Researcher: The target is bacterial small ribosomal subunit protein uS17: MPKRILQGTVVSDKTDKTVVVRVERRLTDPVMKKTVRKSKKYHVHDAENQFKTGDTVRIRECRPISKLKSWEVITE

The starting design is an 80-residue minibinder: HPDDREIVELERILEMLQALLNRLFRIQERLRRMIRRARARGEDSPRLRMLERMLREINARIRMVNRMKRGIMKMIAALQ

Structure prediction before any mutation:
Amino acid sequence: MPKRILQGTVVSDKTDKTVVVRVERRLTDPVMKKTVRKSKKYHVHDAENQFKTGDTVRIRECRPISKLKSWEVITE
Amino acid sequence: HPDDREIVELERILEMLQALLNRLFRIQERLRRMIRRARARGEDSPRLRMLERMLREINARIRMVNRMKRGIMKMIAALQ
């Protein structure tokens, strides 16, 4: 039952109780033997509206809070 | 441009703050794991209360470092 934990940067805090977090991954292209960076945006629950654009946060996978939101910020 | 030197120095400060933040996240995860294990075995002890206090202090430091990073980012934006 381990829940995935990711780390990223808040890129939007415009929506009540929700932040958009960009998570960057480093992948090695096996053909070019070169590191490439890929990113993905997650809609993350921030129940207390405590995170702002520019913050680095850790996020944890959780049961869906809504159809599109299944991540929450780690505070405790 | 004279602003370029200032921007380079501010970017170095951001890198140092990010490294500190990553260390704080590692400490946070260790503390969270220790607290979860203690609670799962039913522990109610001064040690558990100490771990919980330490986690609160780490979380406060994480918030402080994020505030410092935001301030540095604003300074860089103002110079560009």

Where do they meet?

Modeller: Two binder helices lie against target strands carrying Q7 and G54 through R60, and against loops around K52 and I74 through E76. All structures and effects here are computed rather than measured, and come from comparing predicted interfaces. Each variant is judged against the parent, the best design so far.

Researcher: What do F25->D and R32->S do to the binder?

Modeller: Both are in helix 1. F25 rests on target Q7, T56, V57 and R58, while R32 touches target I74 and E76, hydrogen bonds to the E76 backbone and sits near R60. The pair is predicted to be strongly deleterious. No reliable pose emerges, perhaps because a charge replaces a broad aromatic contact, though either mutation could contribute.

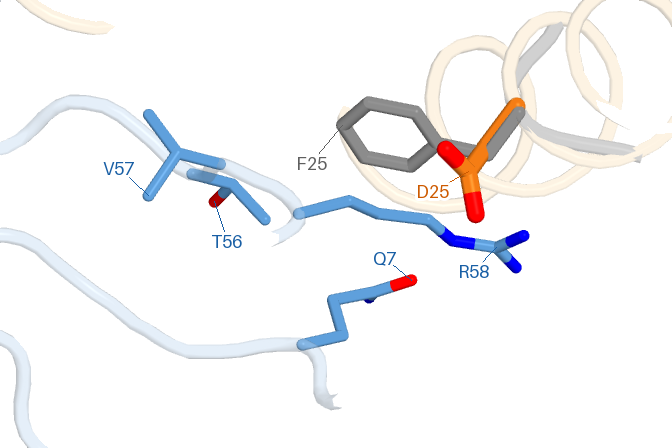
F25->D overlaid on the parent's pose, with the old side chain gray, the new one orange and target Q7, T56, V57 and R58 blue. Throughout, dashed lines are the polar contacts of just the one model drawn; a bond that most other predictions lack is treated as absent in the text.

Researcher: And I58->T with R67->A?

Modeller: Neither helix 2 residue has a steady contact with the target. Together the mutations are predicted to be beneficial, and this variant becomes the parent. T58 and A67 make no steady contact either, so the contacts do not explain the gain.

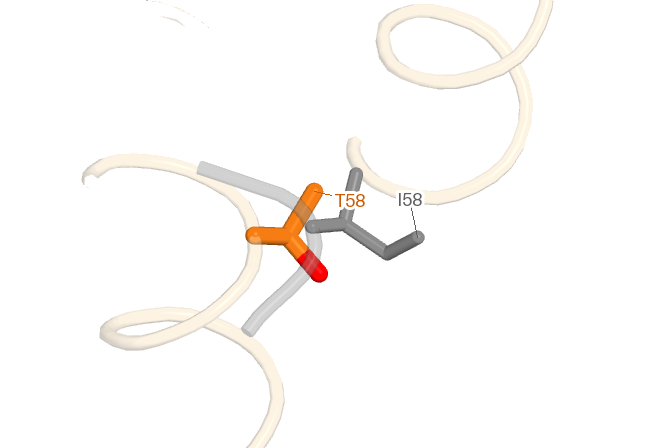
I58->T, with no target residue near enough to draw.

Researcher: What about Q28->V?

Modeller: In the parent, Q28 on helix 1 hydrogen bonds to the backbone of target I74. Valine is predicted to be highly deleterious. The binder's placement becomes uncertain, plausibly because valine's short, nonpolar side chain cannot make that bond.

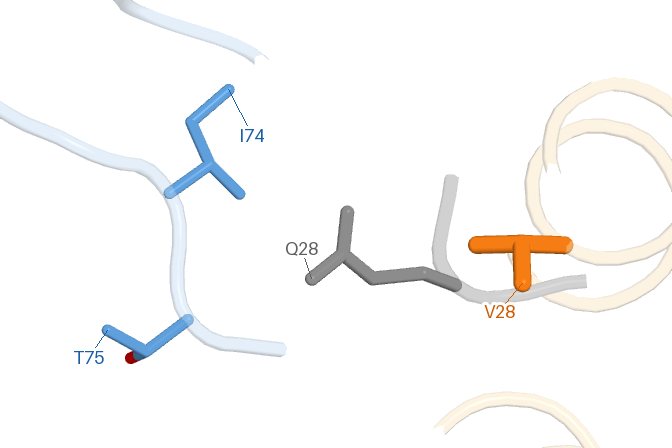
Q28->V beside target I74 and T75.

Researcher: And Q28->Y?

Modeller: This replaces the same partner of the target's I74 backbone, and it too is predicted to be strongly deleterious, leaving no dependable pose. Tyrosine can hydrogen bond, but its ring is bulky and rigid. The two substitutions suggest that glutamine's reach and flexible amide suit this spot.

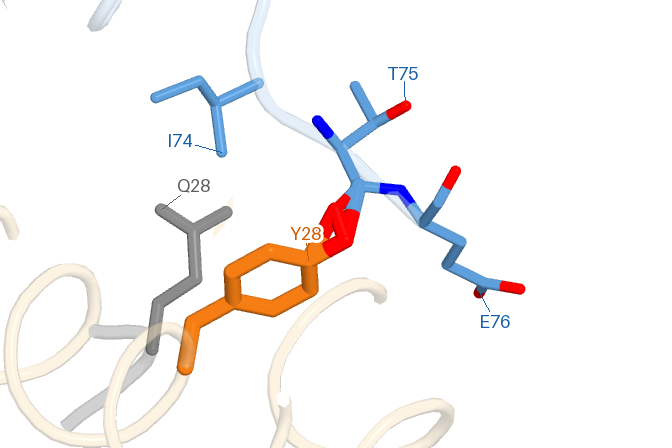
Q28->Y beside target I74, T75 and E76.

Researcher: How does L55->E with K69->V fare?

Modeller: On helix 2, L55 lies against target E76 and K69 hydrogen bonds to target T56. The combination is predicted to be severely deleterious, with no clear docking. Glutamate may repel E76, and valine cannot supply lysine's bond, but this variant does not separate those effects.

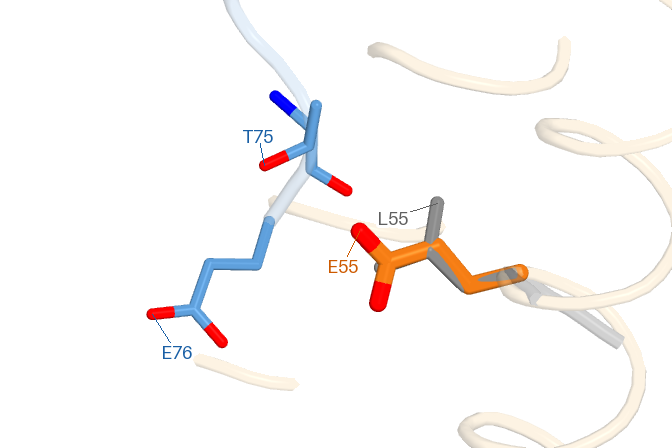
L55->E overlaid on the parent's pose, with target T75 and E76.

Researcher: What happens with N66->R and R70->M?

Modeller: N66 on helix 2 touches target D55 and hydrogen bonds to the T56 backbone. One turn along, R70 touches target K52 and forms a salt bridge with D55. Changing both is predicted to be highly deleterious. The complex has no trustworthy arrangement, possibly because methionine gives up the charge pair and arginine is too long for asparagine's backbone bond.

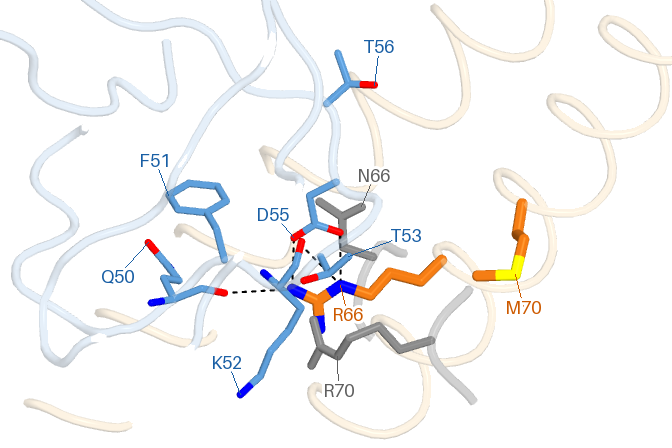
N66->R and R70->M with target Q50, F51, K52, T53, D55 and T56.

Researcher: And D3->G with L48->F?

Modeller: D3 on helix 1 and L48 on helix 2 make no consistent target contact. This variant is predicted to be neutral, so the parent stays. The new residues do not engage the target either, which probably explains the indifference.

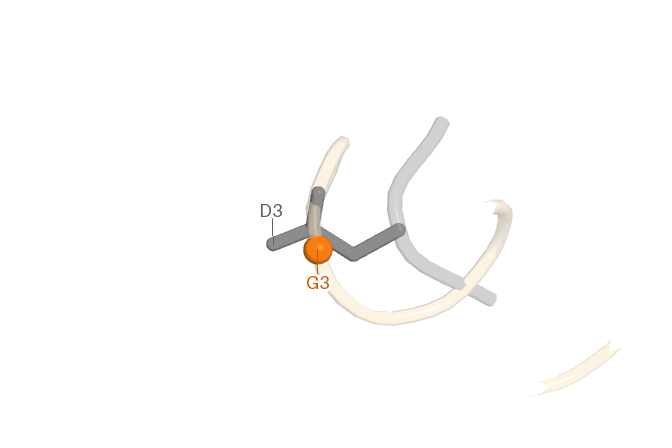
D3->G, with no target residue near enough to draw.

Researcher: What of L21->T with N59->S?

Modeller: L21 on helix 1 leans on target T56, and N59 on helix 2 touches target T75 and hydrogen bonds to its backbone. The pair is predicted to be strongly deleterious, and the binder cannot be placed reliably. Both replacements are shorter and may fail to reach their partners.

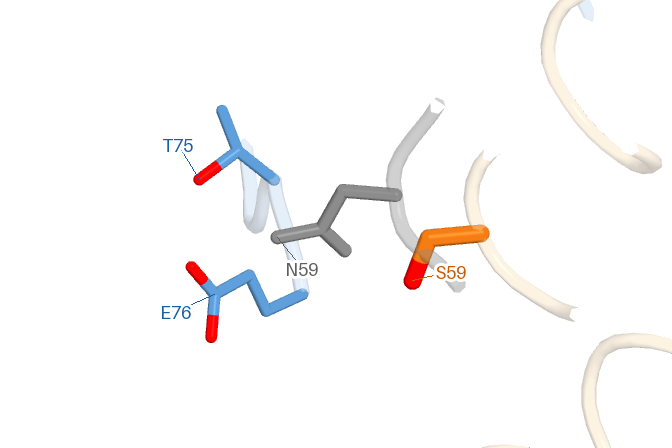
N59->S beside target T75 and E76.

Researcher: How about F25->E with N66->H?

Modeller: F25 covers target Q7 and T56 through R58, while N66 meets target D55 and the T56 backbone. The result is predicted to be severely deleterious, with no settled pose. Glutamate probably substitutes poorly for a nonpolar ring, and histidine may misalign the backbone bond.

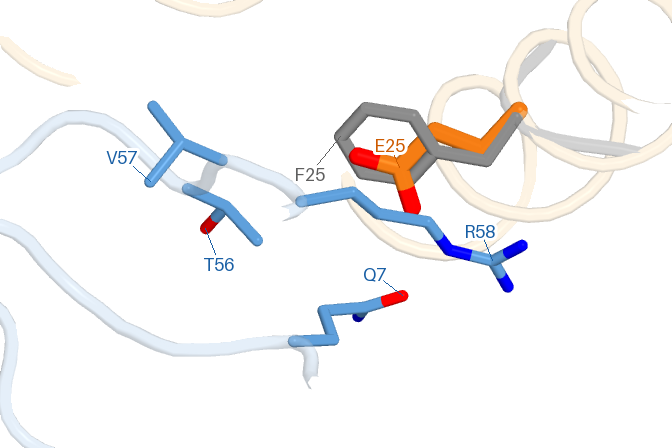
F25->E overlaid on the parent's pose, with target Q7, T56, V57 and R58.

Researcher: And if N66->H comes with N22->H instead?

Modeller: N22 on helix 1 hydrogen bonds to target Q7, and N66 to the target's T56 backbone. This pairing is also predicted to be highly deleterious. No convincing complex forms, perhaps because the rings cannot reproduce the smaller amides' bonding geometry. N66->H is common to both variants, but its effect alone is unknown.

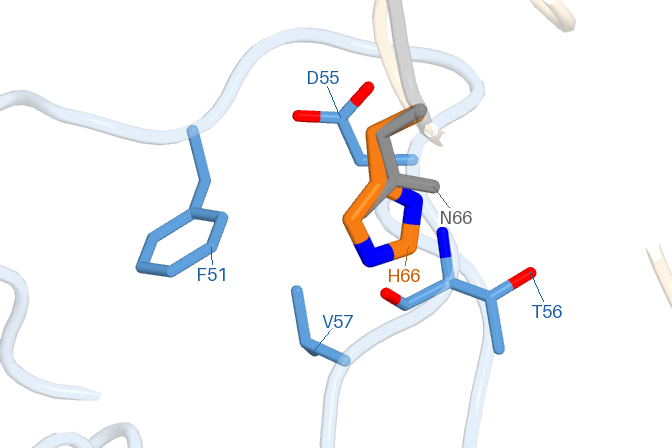
N66->H overlaid on the parent's pose, with target F51, D55, T56 and V57.

Researcher: What does L55->E do by itself?

Modeller: It replaces the leucine resting against target E76. Even alone, it is predicted to be strongly deleterious and leaves the docking uncertain, so the earlier loss does not require K69->V. The likely cause is that a nonpolar contact gives way to two neighboring negative charges.

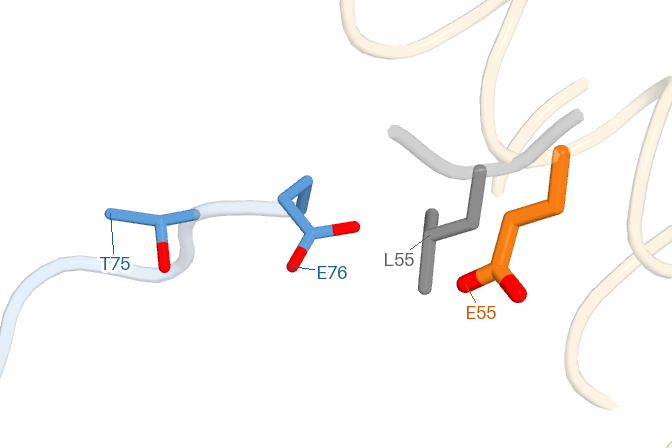
L55->E beside target T75 and E76.

Researcher: What about V8->R with R63->H?

Modeller: V8 on helix 1 has no steady target contact, and R63 on helix 2 touches and hydrogen bonds to target Q50. The variant is predicted to be beneficial, and both mutations carry forward. H63 keeps the Q50 interactions and also meets target F51, while R8 makes no steady contact. Elsewhere, binder N59 loses its packing against T75. The added ring contact may help, but neither mutation is isolated.

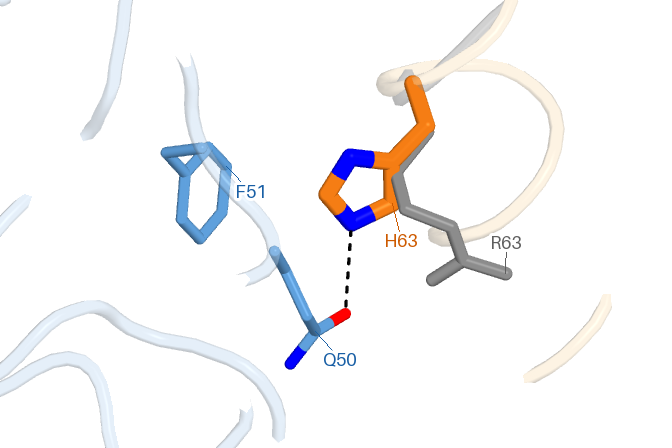
R63->H beside target Q50 and F51.

Researcher: And F25->D alone?

Modeller: F25 still spans target Q7, T56, V57 and R58. Aspartate is predicted to be severely deleterious, with no reliable pose even though R32 is retained. A small, charged group probably cannot cover that strand surface and is costly to remove from water.

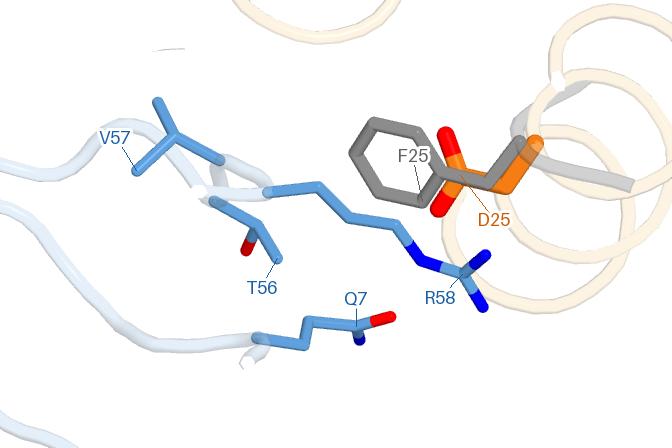
F25->D overlaid on the parent's pose, with target Q7, T56, V57 and R58.

Researcher: How do L55->R and N66->V fare?

Modeller: L55 contacts target E76, and N66 contacts target D55 and the T56 backbone. Together these mutations are predicted to be highly deleterious, leaving the placement unresolved. Arginine might seem a good match for E76, but valine's side chain cannot bond to the backbone, and that loss could mask whatever arginine does.

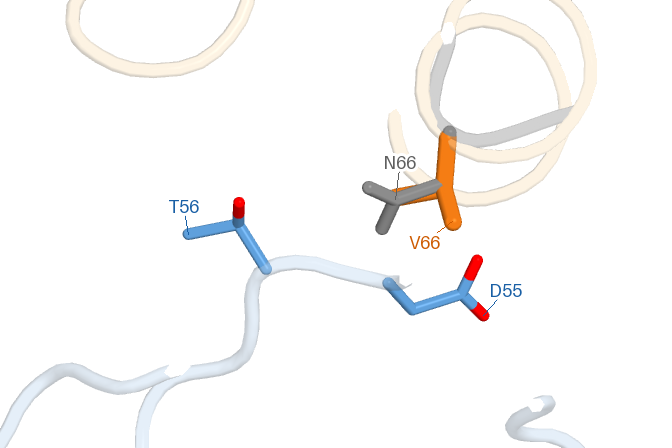
N66->V overlaid on the parent's pose, with target D55 and T56.

Researcher: And E29->Q with R32->H?

Modeller: E29 on helix 1 only grazes target R58. R32 touches target I74 and E76 and bonds to the E76 backbone, close to the positive R60. The pair is predicted to be strongly deleterious, without a dependable pose. Neutralizing E29 may remove an attraction to R58, or histidine may fit poorly.

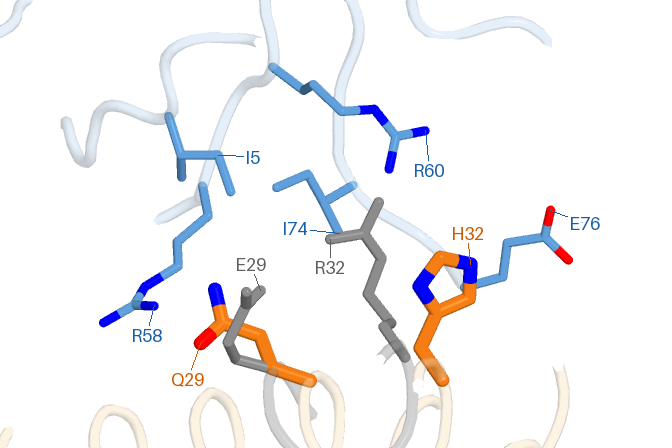
R32->H and E29->Q with target I5, R58, R60, I74 and E76.

Researcher: What about R32->I?

Modeller: It replaces that same arginine, which contacts target I74 and E76 near R60. Isoleucine is predicted to be beneficial and joins the parent. I32 packs against E76, giving up the backbone bond and the I74 contact. Relief of repulsion from R60, with some nonpolar packing retained, may outweigh those losses. Serine and histidine also remove the charge, but their accompanying mutations prevent a direct comparison.

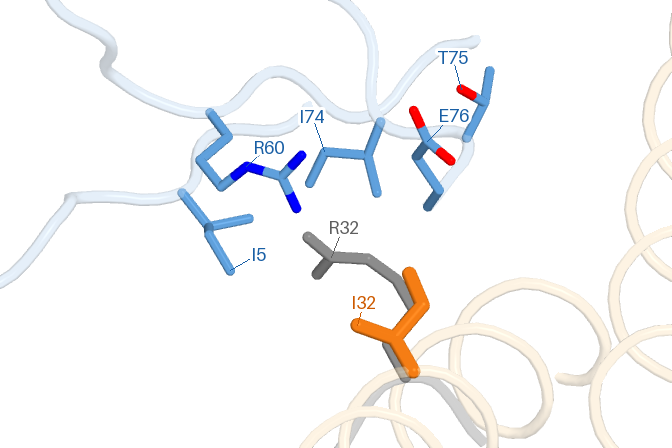
R32->I with target I5, R60, I74, T75 and E76.

Researcher: What happens with F25->A and K69->Y?

Modeller: F25 lies across target Q7 and T56 through R58, and K69 hydrogen bonds to target T56. This variant is predicted to be severely deleterious. It has no clear binding pose, plausibly because alanine leaves the strand surface uncovered, although tyrosine could also crowd T56.

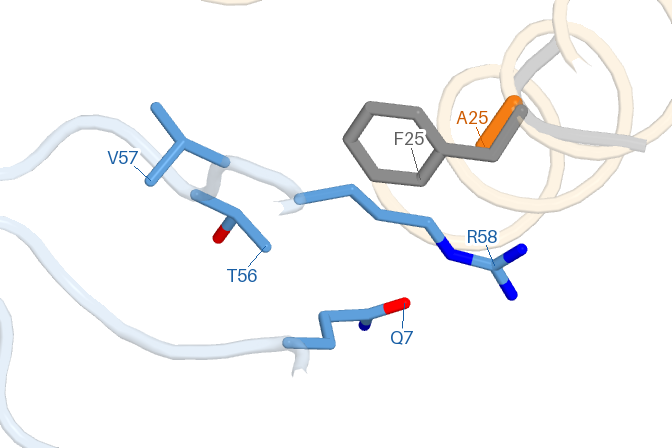
F25->A overlaid on the parent's pose, with target Q7, T56, V57 and R58.

Researcher: And Q18->N with H63->R?

Modeller: Q18 on helix 1 hydrogen bonds to target T56, while H63 bonds to target Q50 and touches Q50 and F51. The change is predicted to be neutral and is not kept. N18 only brushes T56, and R63 holds Q50 but loses F51. Unless the effects offset each other, neither the Q18 bond nor the F51 contact seems essential, which cautions against crediting H63 for the earlier gain.

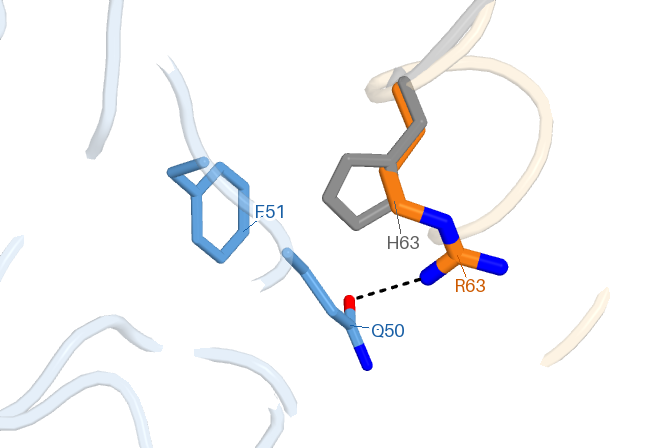
H63->R beside target Q50 and F51.

Researcher: What does L21->N do?

Modeller: L21 sits against target T56. Asparagine there is predicted to be strongly deleterious. N21 makes only glancing contact with T56, suggesting that this position needs nonpolar bulk against the threonine.

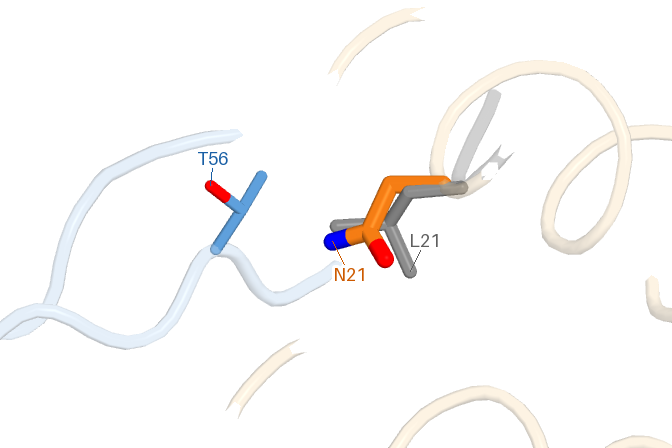
L21->N beside target T56.

Researcher: Which design is best overall?

Modeller: The one carrying V8->R, R32->I, I58->T, R63->H and R67->A: HPDDREIRELERILEMLQALLNRLFRIQERLIRMIRRARARGEDSPRLRMLERMLRETNARIHMVNAMKRGIMKMIAALQ

Relative to the start, this set is predicted to be strongly beneficial, and the interface is modelled with confidence. In it, binder E29 forms a salt bridge with target R58, while binder R36 lies near the like charge of target R60.

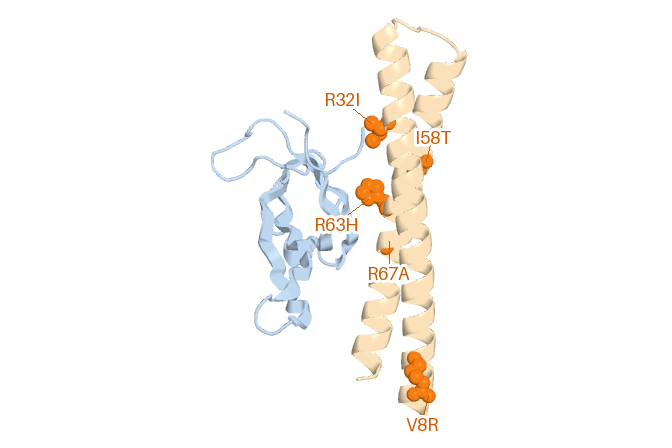
The final complex, with the target pale blue, the binder pale orange and side chains that differ from the start as orange spheres.

Researcher: So what does this target want from a binder?

Modeller: The predictions favor nonpolar cover around target T56, supplied by the binder's aromatic F25 and aliphatic L21. At the target's I74 to E76 loop, they favor the amide of binder Q28 for the backbone bond, with nonpolar I32 and L55 against E76. Single mutations support each of these choices.

Polar contacts surround that packing: binder N22 with target Q7, N59 with the T75 backbone, N66 and K69 with T56, and salt bridges from E29 to R58 and R70 to D55. The predictions favor keeping them, though the evidence comes only from paired mutations. Binder positions 18 and 63 appear more tolerant.

They argue against an acidic residue at binder position 25 or 55, a small polar one at 21, valine or tyrosine at 28, and probably a positive charge at 32, beside target R60.